The target is a bacterial SprT-like domain-containing protein.

Target sequence: MIYLQINGQIKNKKYIYGYLENLSRSLNIHRLRSKAIIVRFSKELDDGNQGNCWGDRKEGYITINIAKTCEGEPYSTAEMMQTLAHEMVHAKQYLRGELDGYSGSWKGRKPRNYQYHNQPWEKEAYAREEYLFGTCW

Starting nanobody, numbered sequentially along its chain: QVQLQESGGGLVQAGGSLRLSCAASAALSDIRFIGWYRQAPGKERAAAAAALSGGLTTAADSVKGRFTISRDNAKNTVYLQMNSLKPEDTAVYYCAALLKSRAAHRYWGQGTQVTVSS

Computed backbone of the complex, before any changes:
């Protein structure tokens, strides 16, 4: 089983571990036993985003940050879990070598100037987040 | 960015019903979450009901079974059907949305007053 760690203060931590296991299986990354995914819940993220995903294949671990509040207003558990599904798609992209965090390459191709909504890695993550949340939570 | 326009608030007798509407300026498919919050006099604003991904909905325990959220994708509109209304449901009701975007920013409607007389 891929190593999964949750950091930060969050309720229902046992259920979130189960969710991460289900997500890992659905993304076919659960057997990467030498790899790790570290999920941190924080009041707010430094980049002002709902979530982010950091790492690359060479590092052996992925860091996911999930915001607990939106400009001071708490996110619901469902909102945070759908964001977490989105970021887990990025974790899969890094761990499978599909997205290179160092060069910005996508599936072995050189970086291109994409607008956010046209980024292939974001297109996949948005396309899958609802199904992953609904089937894994 | 998205604009949300609420309608349907008003005065109603206890036990009655109201339907609130929230028209969004963006396609509902571009919205990650959309739902209803309410703020009663002297209280902090709290979630009342929300439409989730996958066709799921949630509701606060105080309104469960009485409030139903629904959507019309063709009109980019979300509805809150409020039944069996009680005086404690008196509040300003706000529509709020999170877009499918990276920024942590919730968009708010102007609010519509619901008053339930005993």

All the structures and binding effects that follow are computed predictions, not laboratory measurements.

We begin with R32Y, in the binder's CDR1, which is predicted to bind far more weakly than the starting design. Arg32 hydrogen bonds to the target's Gln50 and Thr83 and forms a salt bridge with Glu129. The tyrosine variant cannot be placed reliably on the target, perhaps because it lacks arginine's charge and flexible reach. The start remains our baseline.

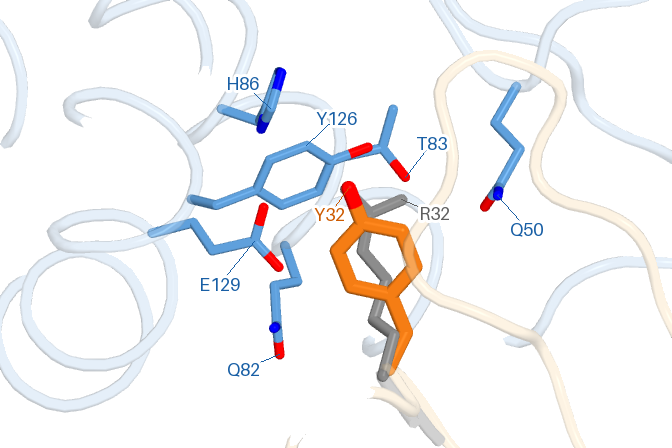
R32Y overlaid on the earlier pose near target Gln50, Thr83 and Glu129, with the old side chain gray, the new one orange and target residues blue. Dashes in these pictures mark polar contacts in a single prediction; only those that persist from model to model count as bonds in the text.

Next comes R32Y+S53P, which is also expected to reduce affinity greatly. In CDR2, Ser53 hydrogen bonds to target Gln82 and rests against Glu130, and proline has no hydroxyl to offer. Again there is no trustworthy pose. Since R32Y does this alone, we cannot judge the proline separately.

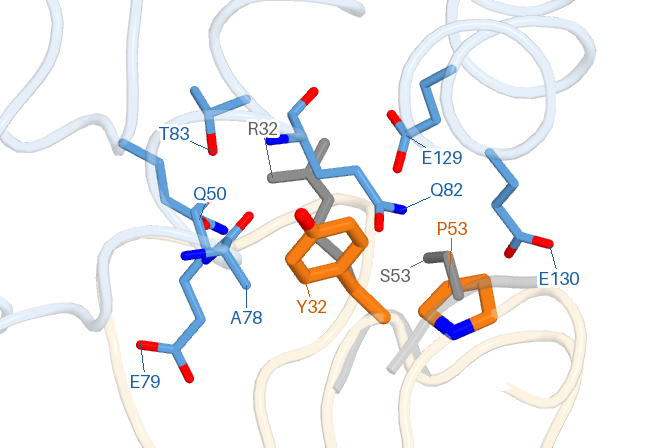
R32Y+S53P overlaid on the earlier pose, with target Gln50, Gln82, Glu129 and Glu130.

With S53N, predicted binding is essentially unchanged. Asparagine, like serine, hydrogen bonds to target Gln82 and lies against Glu130, so one small polar side chain seems able to stand in for the other. The baseline keeps its serine.

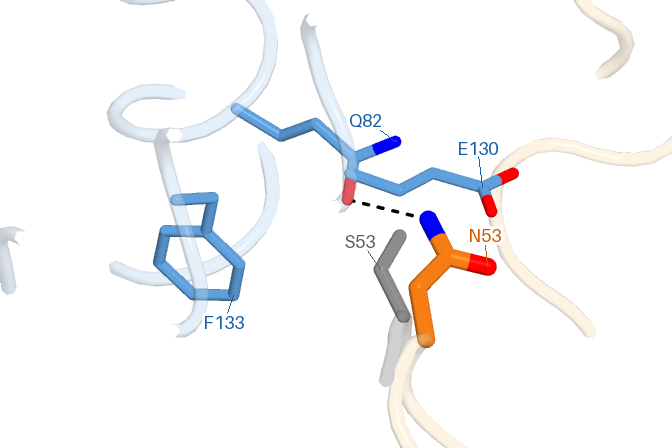
S53N beside target Gln82, Glu130 and Phe133.

Moving to CDR3, L99T+S101D is predicted to boost binding. Binder position 99 only grazes target Gln50, whether leucine or threonine, and position 101 keeps its backbone hydrogen bonds to Gln50 and Tyr126. These contacts do not explain the gain, and we cannot tell which mutation supplies it. Both enter the baseline.

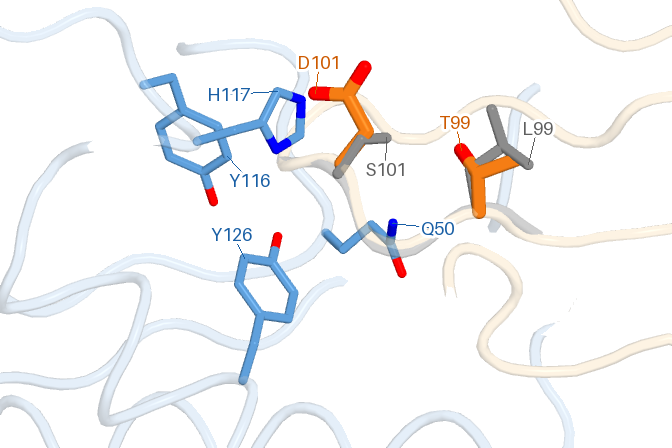
L99T+S101D near target Gln50, Tyr116, His117 and Tyr126.

Back in CDR1, F33Y is inferior by the score. The binder's Phe33 lies against Ala78, Glu79 and Gln82 on a target helix, whereas tyrosine retains only Glu79. The added hydroxyl may keep the ring from settling as closely, so phenylalanine stays.

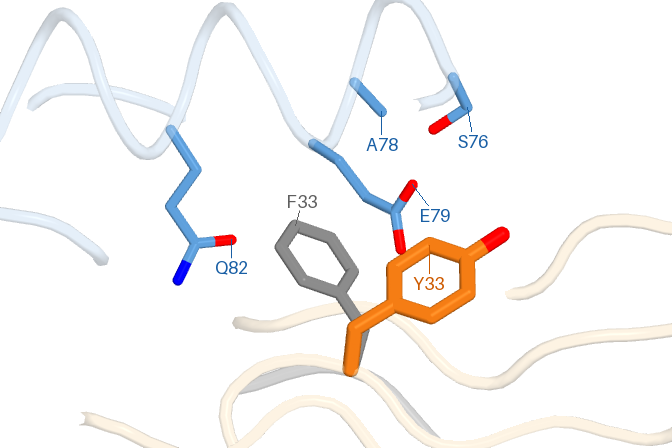
F33Y with target Ser76, Ala78, Glu79 and Gln82.

G54S, in CDR2, is predicted to diminish binding. In this baseline, the backbone of Gly54 hydrogen bonds to target Glu130. Serine touches that glutamate but loses the bond. Glycine allows backbone shapes that other residues find costly, and the loop may need that freedom. We keep it.

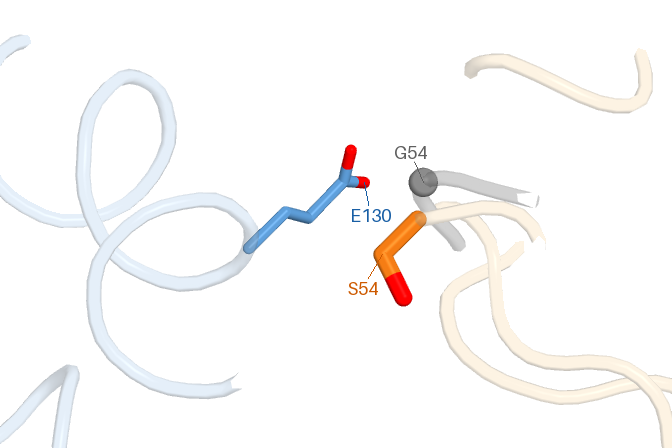
G54S next to target Glu130.

The R102Y design is predicted to bind much more weakly. Arg102, in CDR3, leans against the target's Asn49 and Tyr116 while pairing backbone to backbone with Gln50. The tyrosine design yields no dependable pose, so its contacts cannot tell us why. A rigid ring may be a poor substitute for a long, flexible, charged chain, and the baseline stands.

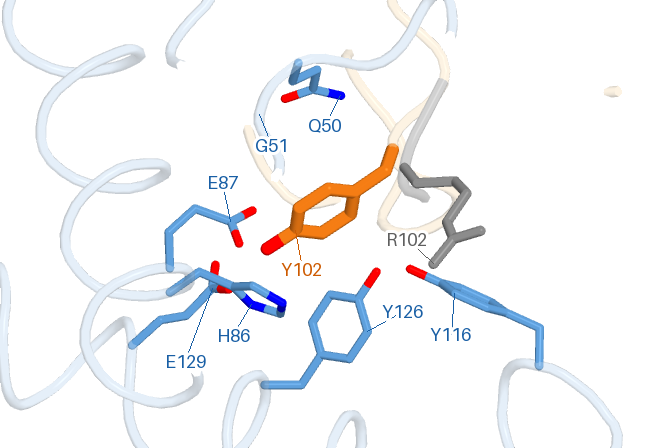
R102Y with target Gln50, His86, Glu87 and Tyr116.

Also in CDR3, L98I+A103K is expected to enhance affinity. Leu98 touches target Tyr75 and Glu79, while isoleucine is seen against Tyr75. Lys103 preserves alanine's backbone hydrogen bond to Gln50 and adds a bond to the backbone of target Asp47. Elsewhere, the binder's Ser53 loses a hydrogen bond to Glu130. The isoleucine's fit or the lysine's reach could be helping, but neither is tested alone. The pair is carried forward.

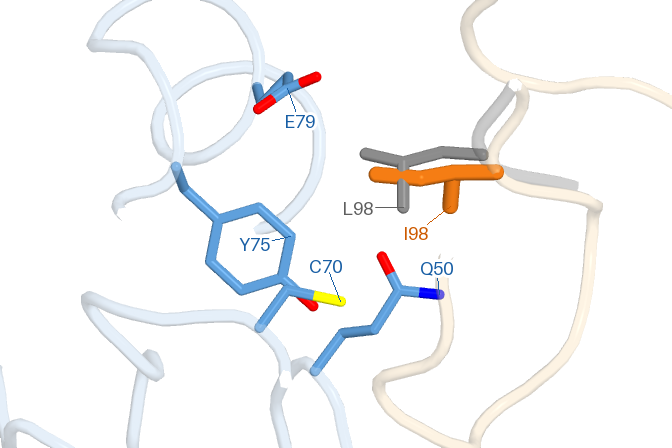
L98I among target Gln50, Cys70, Tyr75 and Glu79.

Now take L52T in CDR2, which is predicted to bind more tightly. Leucine contacts target Ala78, whereas threonine meets Phe133, and the neighboring binder residue Ser53 regains its hydrogen bond to Glu130. A shorter, branched side chain may let this loop sit better against the target's helices. Thr52 joins the baseline.

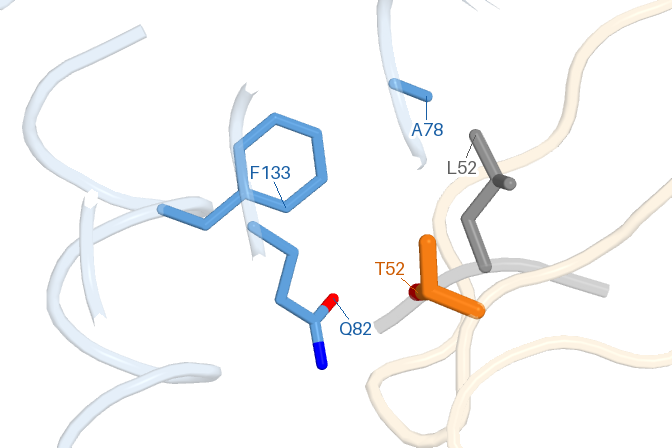
L52T with target Ala78, Gln82 and Phe133.

Further along that loop, L56G is superior by the score. Leu56 rests against target Phe133, while glycine merely brushes Phe133 and Ala78. Around it, the interface rearranges. The binder's Thr52 gains contact with Ala78 and Glu79, and Phe33 trades Ala78 for Tyr75. Meanwhile Ile98 loses a contact with Glu79, and Arg106 loses its salt bridge to the same residue. Removing bulk plausibly lets the neighbors settle into a better fit, and this design becomes the baseline.

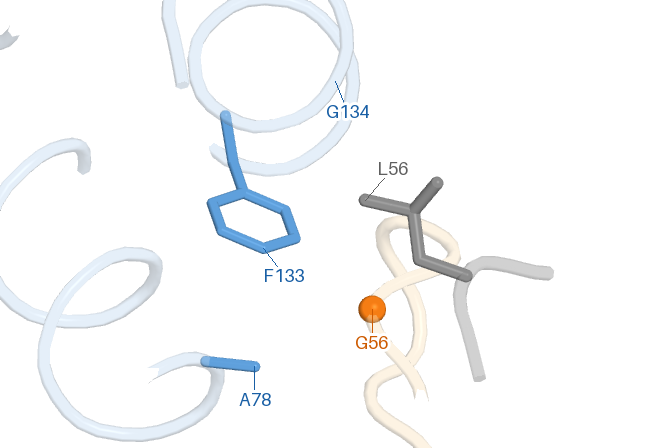
L56G near target Ala78, Phe133 and Gly134.

Returning to CDR1, R32N is predicted to diminish binding sharply. The binder's arginine now lies against target Thr83 and Tyr126, besides hydrogen bonding to Gln50 and Thr83 and pairing with Glu129. Asparagine hydrogen bonds to Gln82 and Glu129, but it is short and neutral. New salt bridges elsewhere, from binder Arg102 to Glu87 and Arg106 to Glu79, do not compensate. Together with the tyrosine result, this suggests that the site wants both length and positive charge. Arg32 stays.

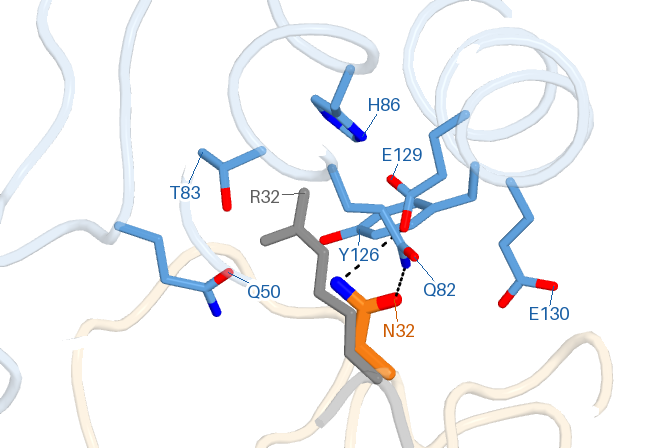
R32N amid target Gln50, Gln82, Thr83, Tyr126 and Glu129.

For S53T, we get a design that is inferior by the score. The binder's serine hydrogen bonds to target Gln82 and Glu130, but threonine makes neither bond and hardly reaches Glu130. Several nearby contacts shift too. Asparagine was tolerated earlier, so size alone is an unlikely cause. Branching right beside the backbone may misdirect the hydroxyl, and we retain serine.

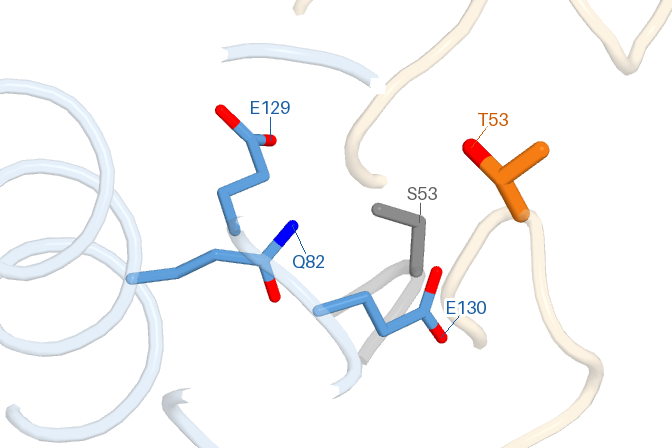
S53T beside target Gln82, Glu129 and Glu130.

R102F is expected to reduce affinity. Phenylalanine keeps the backbone pairing with target Gln50, but leaves Asn49 and Tyr116 for a broad patch that includes Gly51, Thr83, His86, Glu87 and Tyr126. At the same time, the binder's Asp101 loses its backbone hydrogen bonds to Gln50 and Tyr126, and Arg32 loses its packing against Thr83. The ring seems to gain its contacts at its neighbors' expense. Neither aromatic tried here matches arginine, which remains in the baseline.

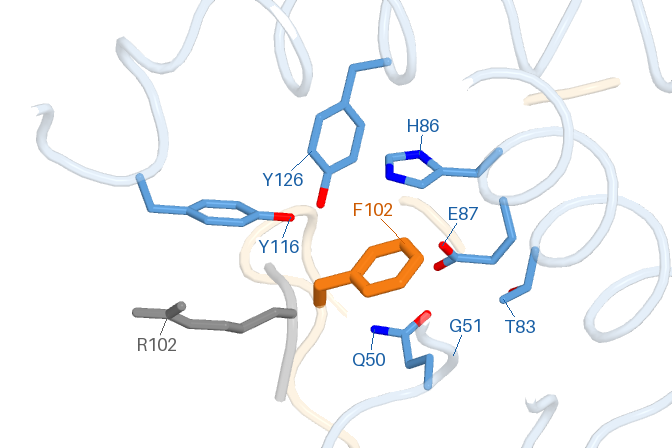
R102F with target Gln50, Thr83, His86, Glu87, Tyr116 and Tyr126.

The combination F33P+S53T is predicted to bind far more weakly. It removes the binder's ring from target Tyr75, Glu79 and Gln82, along with the serine that bonds to Gln82 and Glu130, and no credible pose emerges. S53T alone carries a smaller penalty, so proline probably adds to the damage, through lost packing or a constrained backbone. Neither mutation is kept.

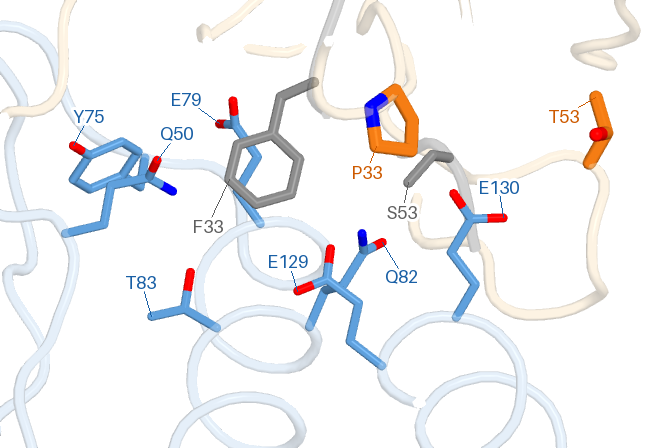
F33P+S53T overlaid on the earlier pose, with target Tyr75, Glu79, Gln82 and Glu130.

F33Q is expected to lower affinity by a wide margin. Glutamine touches and hydrogen bonds to target Glu79, but gives up phenylalanine's contacts with Tyr75 and Gln82. The binder's Arg106 recovers its salt bridge to Glu79, while Arg32 parts from Tyr126 and Ile98 from Cys70. Taken with the tyrosine and proline designs, this points to a preference for a broad, nonpolar ring. Phe33 stays.

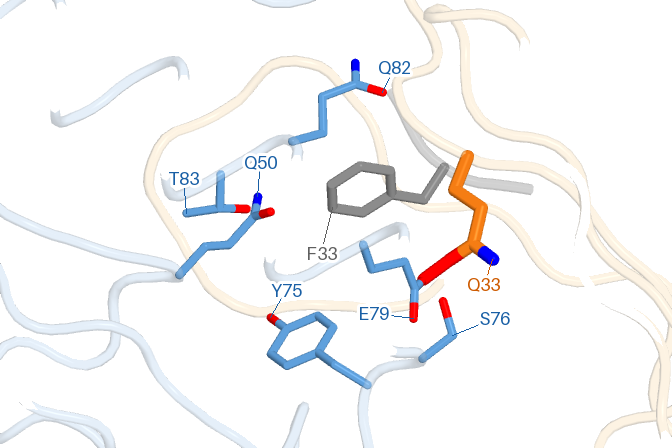
F33Q with target Tyr75, Ser76, Glu79 and Gln82.

With T52S, the binder is predicted to bind more weakly. In this baseline, Thr52 nestles against target Ala78 and Glu79 and hydrogen bonds to Gln82, whereas serine makes only glancing contact with Gln82. The binder's Arg32 and Phe33 also lose some packing. Threonine's methyl group probably fills space and steadies the hydroxyl. Since threonine also outperforms leucine, the position appears to suit an intermediate size, and the baseline is unchanged.

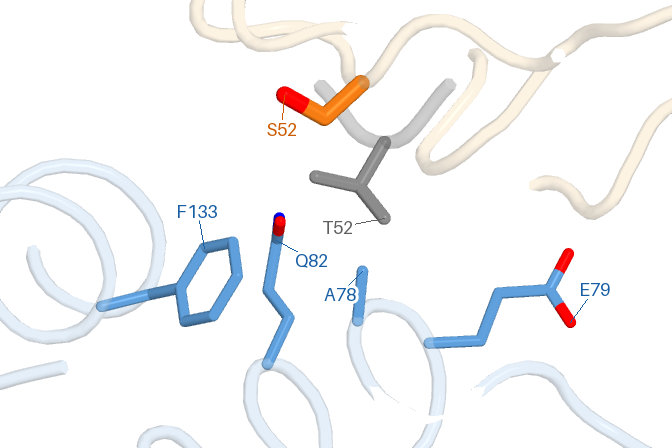
T52S near target Ala78, Glu79, Gln82 and Phe133.

The best design overall is therefore the baseline reached with L56G, carrying L52T+L56G+L98I+L99T+S101D+A103K. It is predicted to bind far more tightly than the start, and its interface is modelled with confidence.

Final sequence: QVQLQESGGGLVQAGGSLRLSCAASAALSDIRFIGWYRQAPGKERAAAAAATSGGGTTAADSVKGRFTISRDNAKNTVYLQMNSLKPEDTAVYYCAAITKDRKAHRYWGQGTQVTVSS

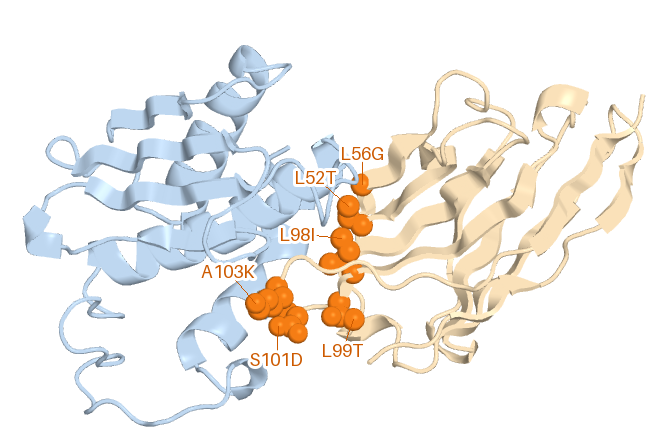
The final complex, with the target pale blue, the binder pale orange and side chains that differ from the start shown as orange spheres.

So what does this target want from a binder? In CDR1, the predictions favor a long, positive arginine at 32, reaching target Gln50, Thr83 and Glu129, and a nonpolar phenylalanine at 33 against Tyr75, Glu79 and Gln82. In CDR2 they favor compact residues: threonine at 52, serine or possibly asparagine at 53 to bond with Gln82, and glycine at 54 and 56.

In CDR3, they favor a backbone that hydrogen bonds along the target's Gly48 and Gln50, with arginine at 102 against Asn49 and Tyr116. The best model also has binder Ile98 against Cys70 and Tyr75, Lys100 paired with Glu130, and His105 and Arg106 engaging Glu71, though none of these is tested alone. Thr99, Asp101 and Lys103 are likewise supported only as members of pairs.

The predictions argue against tyrosine or asparagine at 32, added polarity or probably proline at 33, leucine or serine at 52, threonine at 53, serine at 54 and aromatic rings at 102. Above all, they favor side chains that leave their neighbors well seated, since a new hydrogen bond, salt bridge or patch of contact often accompanies a design predicted to be weaker overall.